The binder covers a mostly helical patch on the putative quinol monooxygenase YgiN from Syntrophaceae. Small and nonpolar side chains make up the middle of this surface, and charged ones line its edges.

Target sequence: MIHVVATLELQPGKRKEFLAVFHAFAAEVRKEKGCIEYGIAADVPSGIGAQPPVRENAVVIIEKWADLGALKVHLASPGMAAYREQTGNFVAGRDLRILQPV

The starting design is a helical minibinder of 94 residues: SVDPEVRRRLKRELGRRIRRSLREGGLDADELRRSDDPELLFAFYGFLAAFAALYFRRRAPEASPAEREAGAAIVREIRREWERARERYERALQ

This is the structural model for those sequences.
């Protein structure tokens, strides 16, 4: 089991456009061999003091893959090429964490 | 006929954009190209083909005739490599 947390910093005002492309893409990703979860979240103002300030231009992609092989095939896929080409203008920065349960 | 200087220039430009896109996903193009995993290679050449087709399609309205010809030839070359990678993967499944 591989967990992925991808934090994307979006260009201001581009969240809605990015999400439209992402949701269509994610529906196809969930059909890929070894994809267990593929979704997206944003910060919520929770009132919980341990939470840092809400990030207005960030989204977090949360994924689960059966193994590293499936993840690598996904990252190198034709669908990923199209997705990155469609969304490149909306993304200002990326932080990718590839994790396993311990 | 395809102008070889135009083709070389466009391949370099495409290559830089592909490498950037892969690096943003944590992948290295040279490492992928050297892989012995047939499934990964099949996916990788599919990535290259899809990226190249989209790249040149978006630029076609402003491209010269020579650039359009070179772009089409580059896409055809990559699609042939993708077909070969598919065949290798299918044989590996047997």
């Amino acid at each position: 089991m591989i967990h992925v947390v991808a934090t994307l910093e979006l260009q201001p005002g581009k969240r809605k456009e990015f999400l439209a492309v992402f949701h269509a893409f994610a529906a196809e990703v969930r059909k890929e061999k070894g994809c267990i979860e593929y979704g997206i979240a944003a910060d919520v103002p929770s009132g919980i003091g341990a939470q840092p300030p809400v990030r207005e231009n960030a989204v977090v992609i949360i994924e689960k893959w059966a193994d590293l092989g499936a993840l690598k095939v996904h990252l190198a896929s034709p669908g990923m090429a199209a997705y990155r080409e469609q969304t490149g203008n909306f993304v200002a920065g990326r932080d990718l964490r590839i994790l396993q349960p311990v | 006929s395809v102008d070889p200087e135009v083709r070389r220039r466009l391949k370099r430009e495409l290559g830089r954009r592909i490498r950037r896109s892969l690096r943003e996903g944590g992948l290295d193009a040279d490492e992928l190209r050297r892989s012995d995993d047939p499934e990964l290679l099949f996916a990788f050449y599919g990535f290259l083909a899809a990226f190249a087709a989209l790249y040149f399609r978006r630029r076609a309205p402003e491209a010269s005739p020579a650039e359009r010809e070179a772009g089409a030839a580059i896409v055809r070359e990559i699609r042939r490599e993708w077909e070969r990678a598919r065949e290798r993967y299918e044989r590996a499944l047997q």

Its helix 3 lies along the target from K72 to E85, supported by helix 1, helix 2 and the loop between them. All structures and binding outcomes here are computer predictions, judged by a model's score for the interface and not by experiment. Each mutant is built on and compared with the incumbent, the best design up to that point.

## Mutant 1: A43L

The mutation is A to L at position 43 in binder helix 3, where alanine rests against target V73. It is predicted to impair binding severely. The model finds no reliable placement for the binder, so the reason can only be inferred: leucine probably needs more room than the facing helices leave.

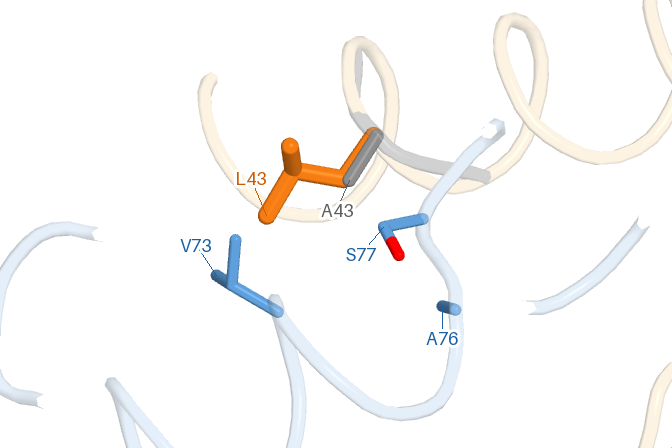
A43L overlaid on the earlier design's pose, with the old side chain in gray, the new one in orange and target V73, A76 and S77 in blue. Only one of the repeated predictions is pictured each time, with dashes for its possible hydrogen bonds; only those that persist from model to model count as bonds in the text.

## Mutant 2: A43R

The same alanine beside target V73 now changes from A to R at position 43. This mutant is far inferior by the score. Its docking is also uncertain, and a long, charged side chain is likely hard to accommodate in a close, nonpolar contact.

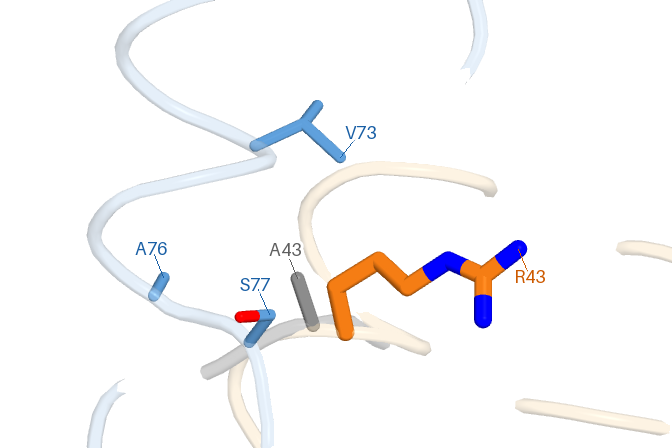
A43R with target V73, A76 and S77.

## Mutant 3: L32K

In binder helix 2, L to K at position 32 replaces a leucine that touches target A76. The predicted effect is strongly negative, and no trustworthy complex emerges. Lysine presumably gives up the leucine's hydrophobic fit and brings a charge near target K72.

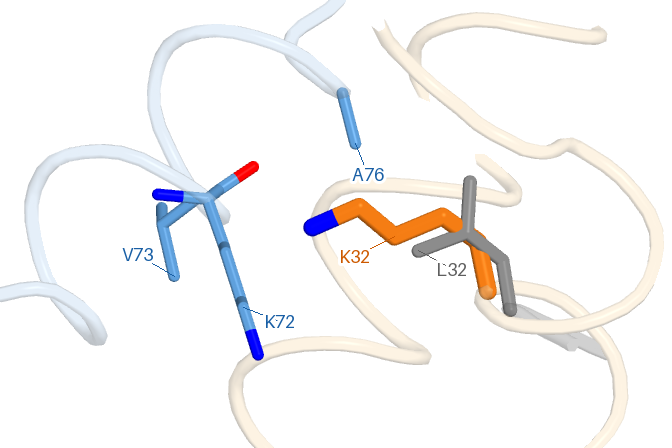
L32K overlaid on the earlier design's pose, with target K72, V73 and A76.

## Mutant 4: F47Y

The mutation F to Y at position 47 adds a hydroxyl to a helix 3 ring that lies across target A76, S77, M80 and A81. It is predicted to improve binding greatly, and this mutant becomes the incumbent.

Tyrosine keeps those contacts and adds a hydrogen bond to target R84, while binder F51 loses its contact with target A81. The gain likely comes from reaching a polar partner at the edge of the patch while the ring still covers its nonpolar middle.

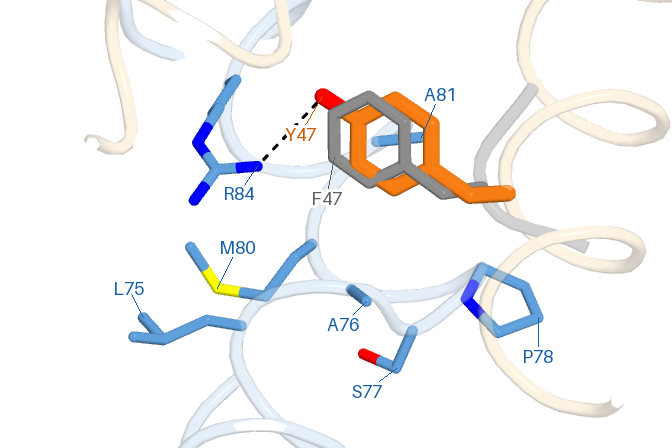
F47Y among target residues including A76, S77, M80, A81 and R84.

## Mutant 5: V75L

In binder helix 4, V to L at position 75 alters a residue with no consistent target contact. The mutant is superior by the score and is carried forward. The leucine makes no lasting contact either, so the interface does not explain the gain. Better packing within the binder, or leucine's greater preference for helices, may contribute.

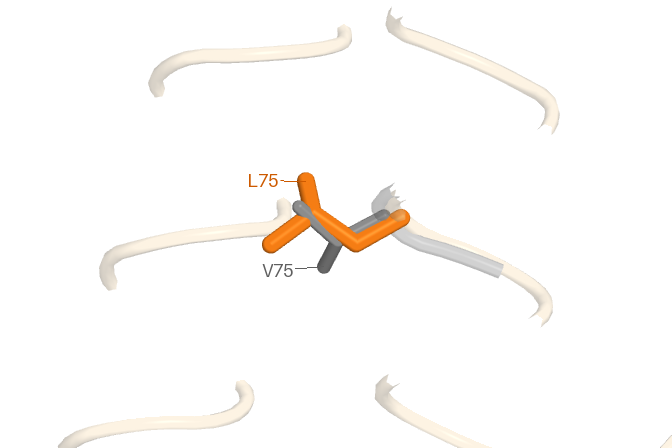
V75L in the binder, with no target residue near enough to be drawn.

## Mutant 6: G25S

The mutation G to S at position 25 gives a side chain to a helix 1 residue that only grazes target R84. Predicted binding is essentially unchanged, and the incumbent stays.

Serine meets target L75 and hydrogen-bonds to target R84. Elsewhere, binder E24 regains the salt bridge to target R94 that it has in the starting design, and binder A43 loses a contact with target A76. These changes may offset one another, or exposed polar bonds may add little because water competes for them.

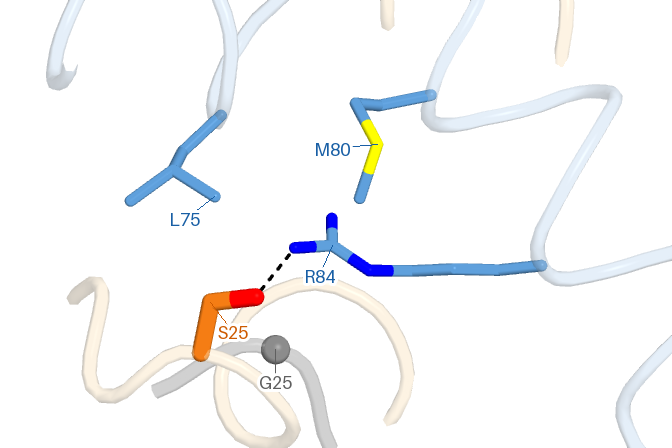
G25S with target L75, M80 and R84.

## Mutant 7: A50V

In helix 3, A to V at position 50 enlarges a side chain that sits on target P78. The predicted effect is positive, making this the new incumbent. Valine holds P78 and also reaches target A81 and A82, although binder A43 no longer touches target V73. The extra methyl groups plausibly fill spare room above the two target alanines.

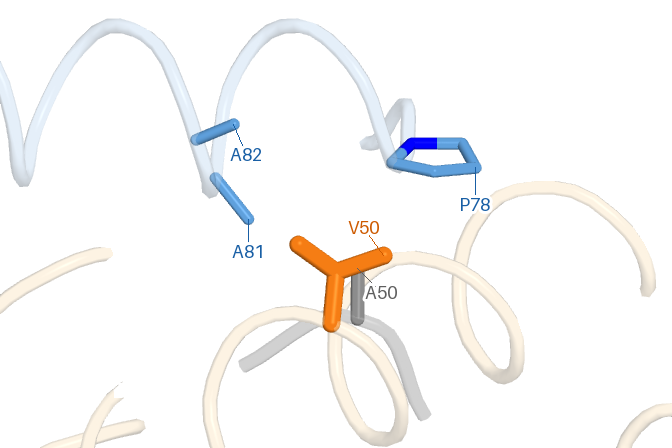
A50V with target P78, A81 and A82.

## Mutant 8: R58H

The mutation R to H at position 58 replaces the helix 3 arginine that forms a salt bridge with target E85. The two designs are about level by the score, so arginine stays. Histidine lies against E85 without the salt bridge, suggesting that this peripheral charge pair adds little or that packing can substitute for it.

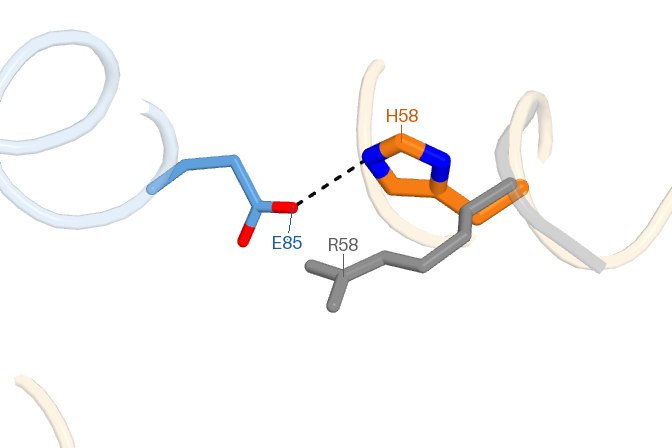
R58H with target E85.

## Mutant 9: E24R

In helix 1, E to R at position 24 reverses the charge of a residue that, in the incumbent, only brushes target R94. The predicted effect is neutral, and the mutation is not kept. Arginine makes just glancing contact with target G88 and R94. The position seems too loosely engaged for its charge to matter.

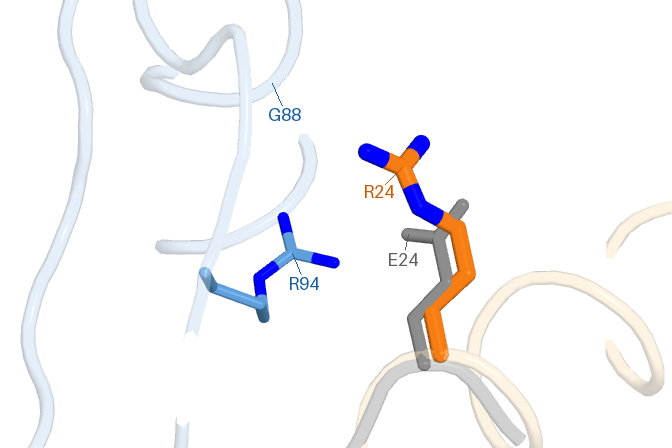
E24R with target G88 and R94.

## Mutant 10: L40Q

The mutation L to Q at position 40 changes a helix 3 leucine nestled against target K72 and V73. Binding is predicted to be badly impaired, and the model cannot settle on a bound arrangement. Glutamine is similar in size, but its polar amide is probably a poor match for valine and the hydrocarbon stem of lysine.

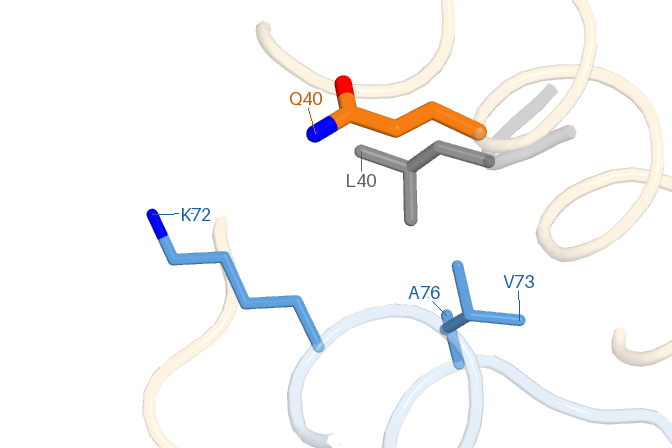
L40Q overlaid on the earlier design's pose, with target K72, V73 and A76.

## Mutant 11: L32E

Here L to E at position 32 puts an acid in place of the leucine on target A76. By the score, the mutant is far inferior to the incumbent. Glutamate keeps no stable contact with the target. Since both charges fare poorly here, the loss of nonpolar packing is the likely common cause.

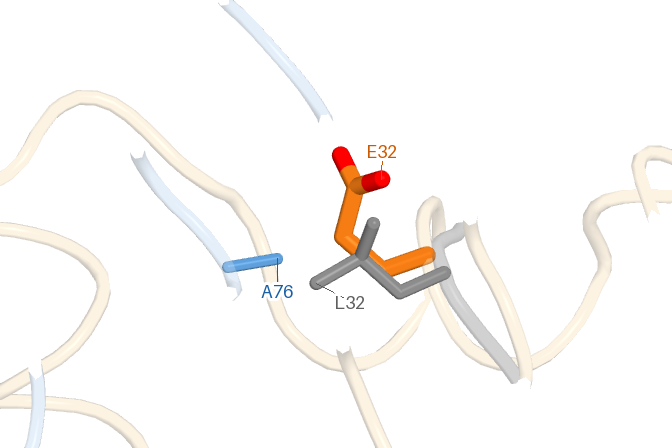
L32E with target A76.

## Mutant 12: L32F

The mutation L to F at position 32 swaps that same leucine, on target A76, for an aromatic residue. The predicted effect is large and negative. Phenylalanine still touches A76, so the contacts alone do not account for the drop. Taken together, the substitutions here suggest a need for leucine's size and shape as well as its nonpolar character.

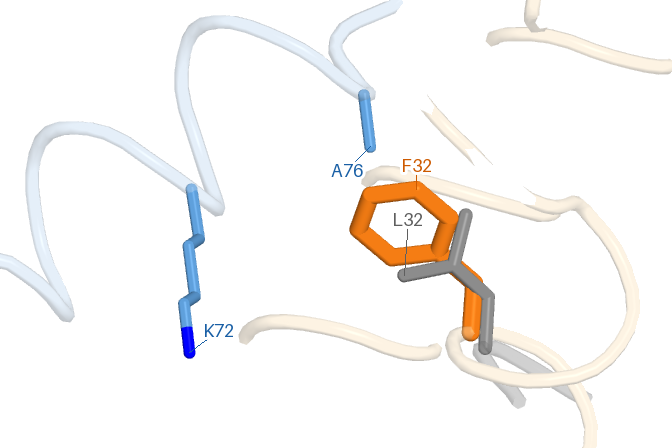
L32F with target K72 and A76.

## Mutant 13: E39F

In helix 3, E to F at position 39 replaces a glutamate that pairs with target K33 and leans on target V73. This is predicted to impair binding. The salt bridge disappears and the ring only skims V73, so the mutant apparently gives up a charge pair without gaining useful packing.

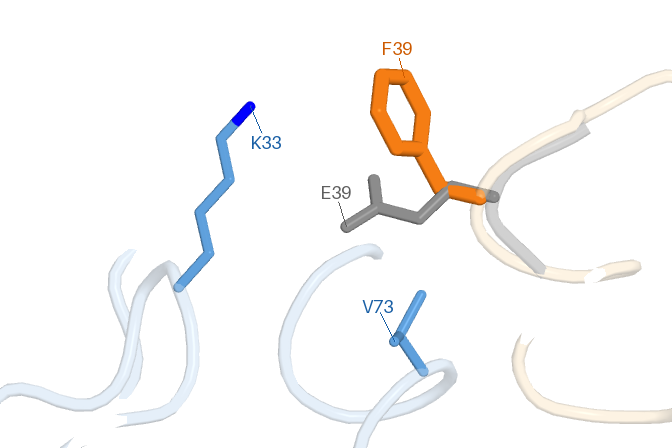
E39F with target K33 and V73.

## Mutant 14: A43V

The mutation A to V at position 43 changes an alanine that now rests on target A76. The mutant is inferior by the score, though the loss is milder than leucine or arginine causes in the starting design. Valine touches both V73 and A76 on the target, so a wider contact is no guarantee of a gain. Even modest bulk here may hold the helices apart.

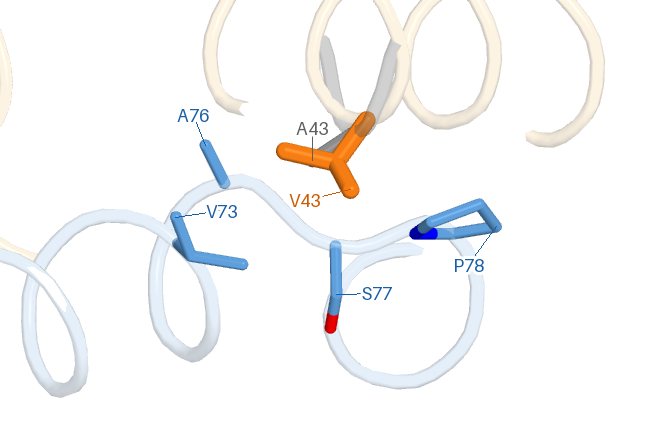
A43V with target V73, A76, S77 and P78.

## Mutant 15: L40F

With L to F at position 40, a ring takes the place of the leucine against target K72 and V73. The mutation is predicted to impair binding sharply. Phenylalanine retains both contacts and adds target A76, which leaves the loss without an obvious cause. Given the glutamine result, this site may depend on shape as well as hydrophobicity.

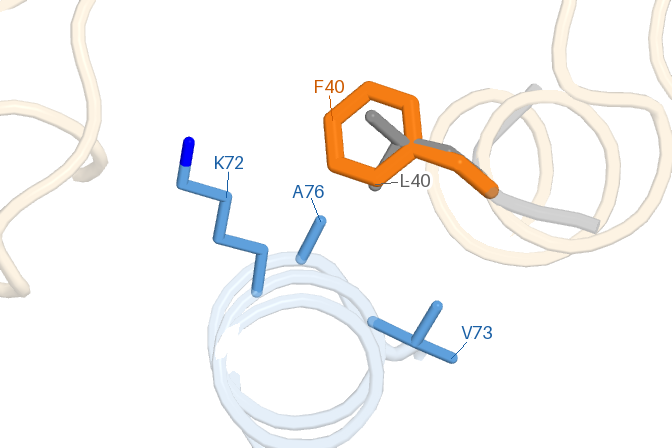
L40F with target K72, V73 and A76.

## Mutant 16: Y47L

The mutation Y to L at position 47 replaces the tyrosine that covers target A76, S77, M80 and A81 and hydrogen-bonds to target R84. The predicted effect is heavily negative, with no dependable binding mode. Leucine's side chain cannot form that bond and probably cannot span the same surface as a ring.

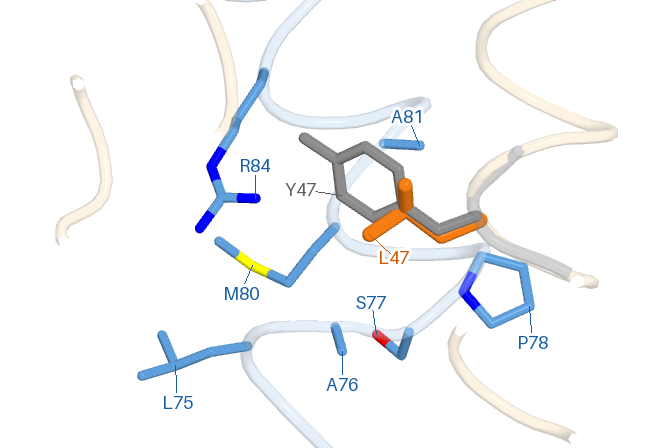
Y47L overlaid on the earlier design's pose, with target residues including A76, S77, M80, A81 and R84.

## The resulting design

The best design carries F to Y at position 47, A to V at position 50 and V to L at position 75. It is far superior to the starting design by the score, and its interface is modelled with confidence.

Final sequence: SVDPEVRRRLKRELGRRIRRSLREGGLDADELRRSDDPELLFAFYGYLAVFAALYFRRRAPEASPAEREAGAAILREIRREWERARERYERALQ

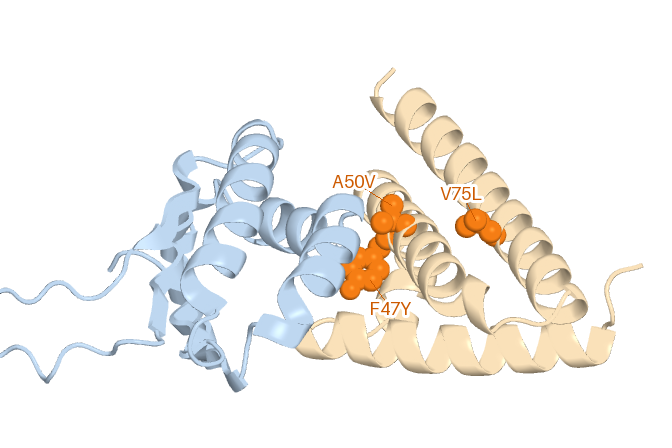
The whole final complex, with the target in pale blue, the binder in pale orange and the side chains changed by F47Y, A50V and V75L as orange spheres.

## What this target wants

The predictions favor a helix fitted closely to the target's nonpolar strip. At its center, they favor tyrosine at binder position 47, covering target A76, S77, M80 and A81 and bonding to target R84. Valine is preferred to alanine at position 50, over target P78, A81 and A82, whereas position 43 does best as alanine. Leucine is favored at position 32, against target A76, and at position 40, against target K72 and V73. Binder L27 and L54 extend the nonpolar contact but remain untested.

At the edges, the predictions support keeping binder E39 opposite target K33, and they tolerate the substitutions tried at binder positions 24, 25 and 58. Away from the interface, they prefer leucine to valine at binder position 75. They argue against extra bulk at binder position 43, charged or aromatic replacements at 32, polar or aromatic replacements at 40, and loss of the ring at 47.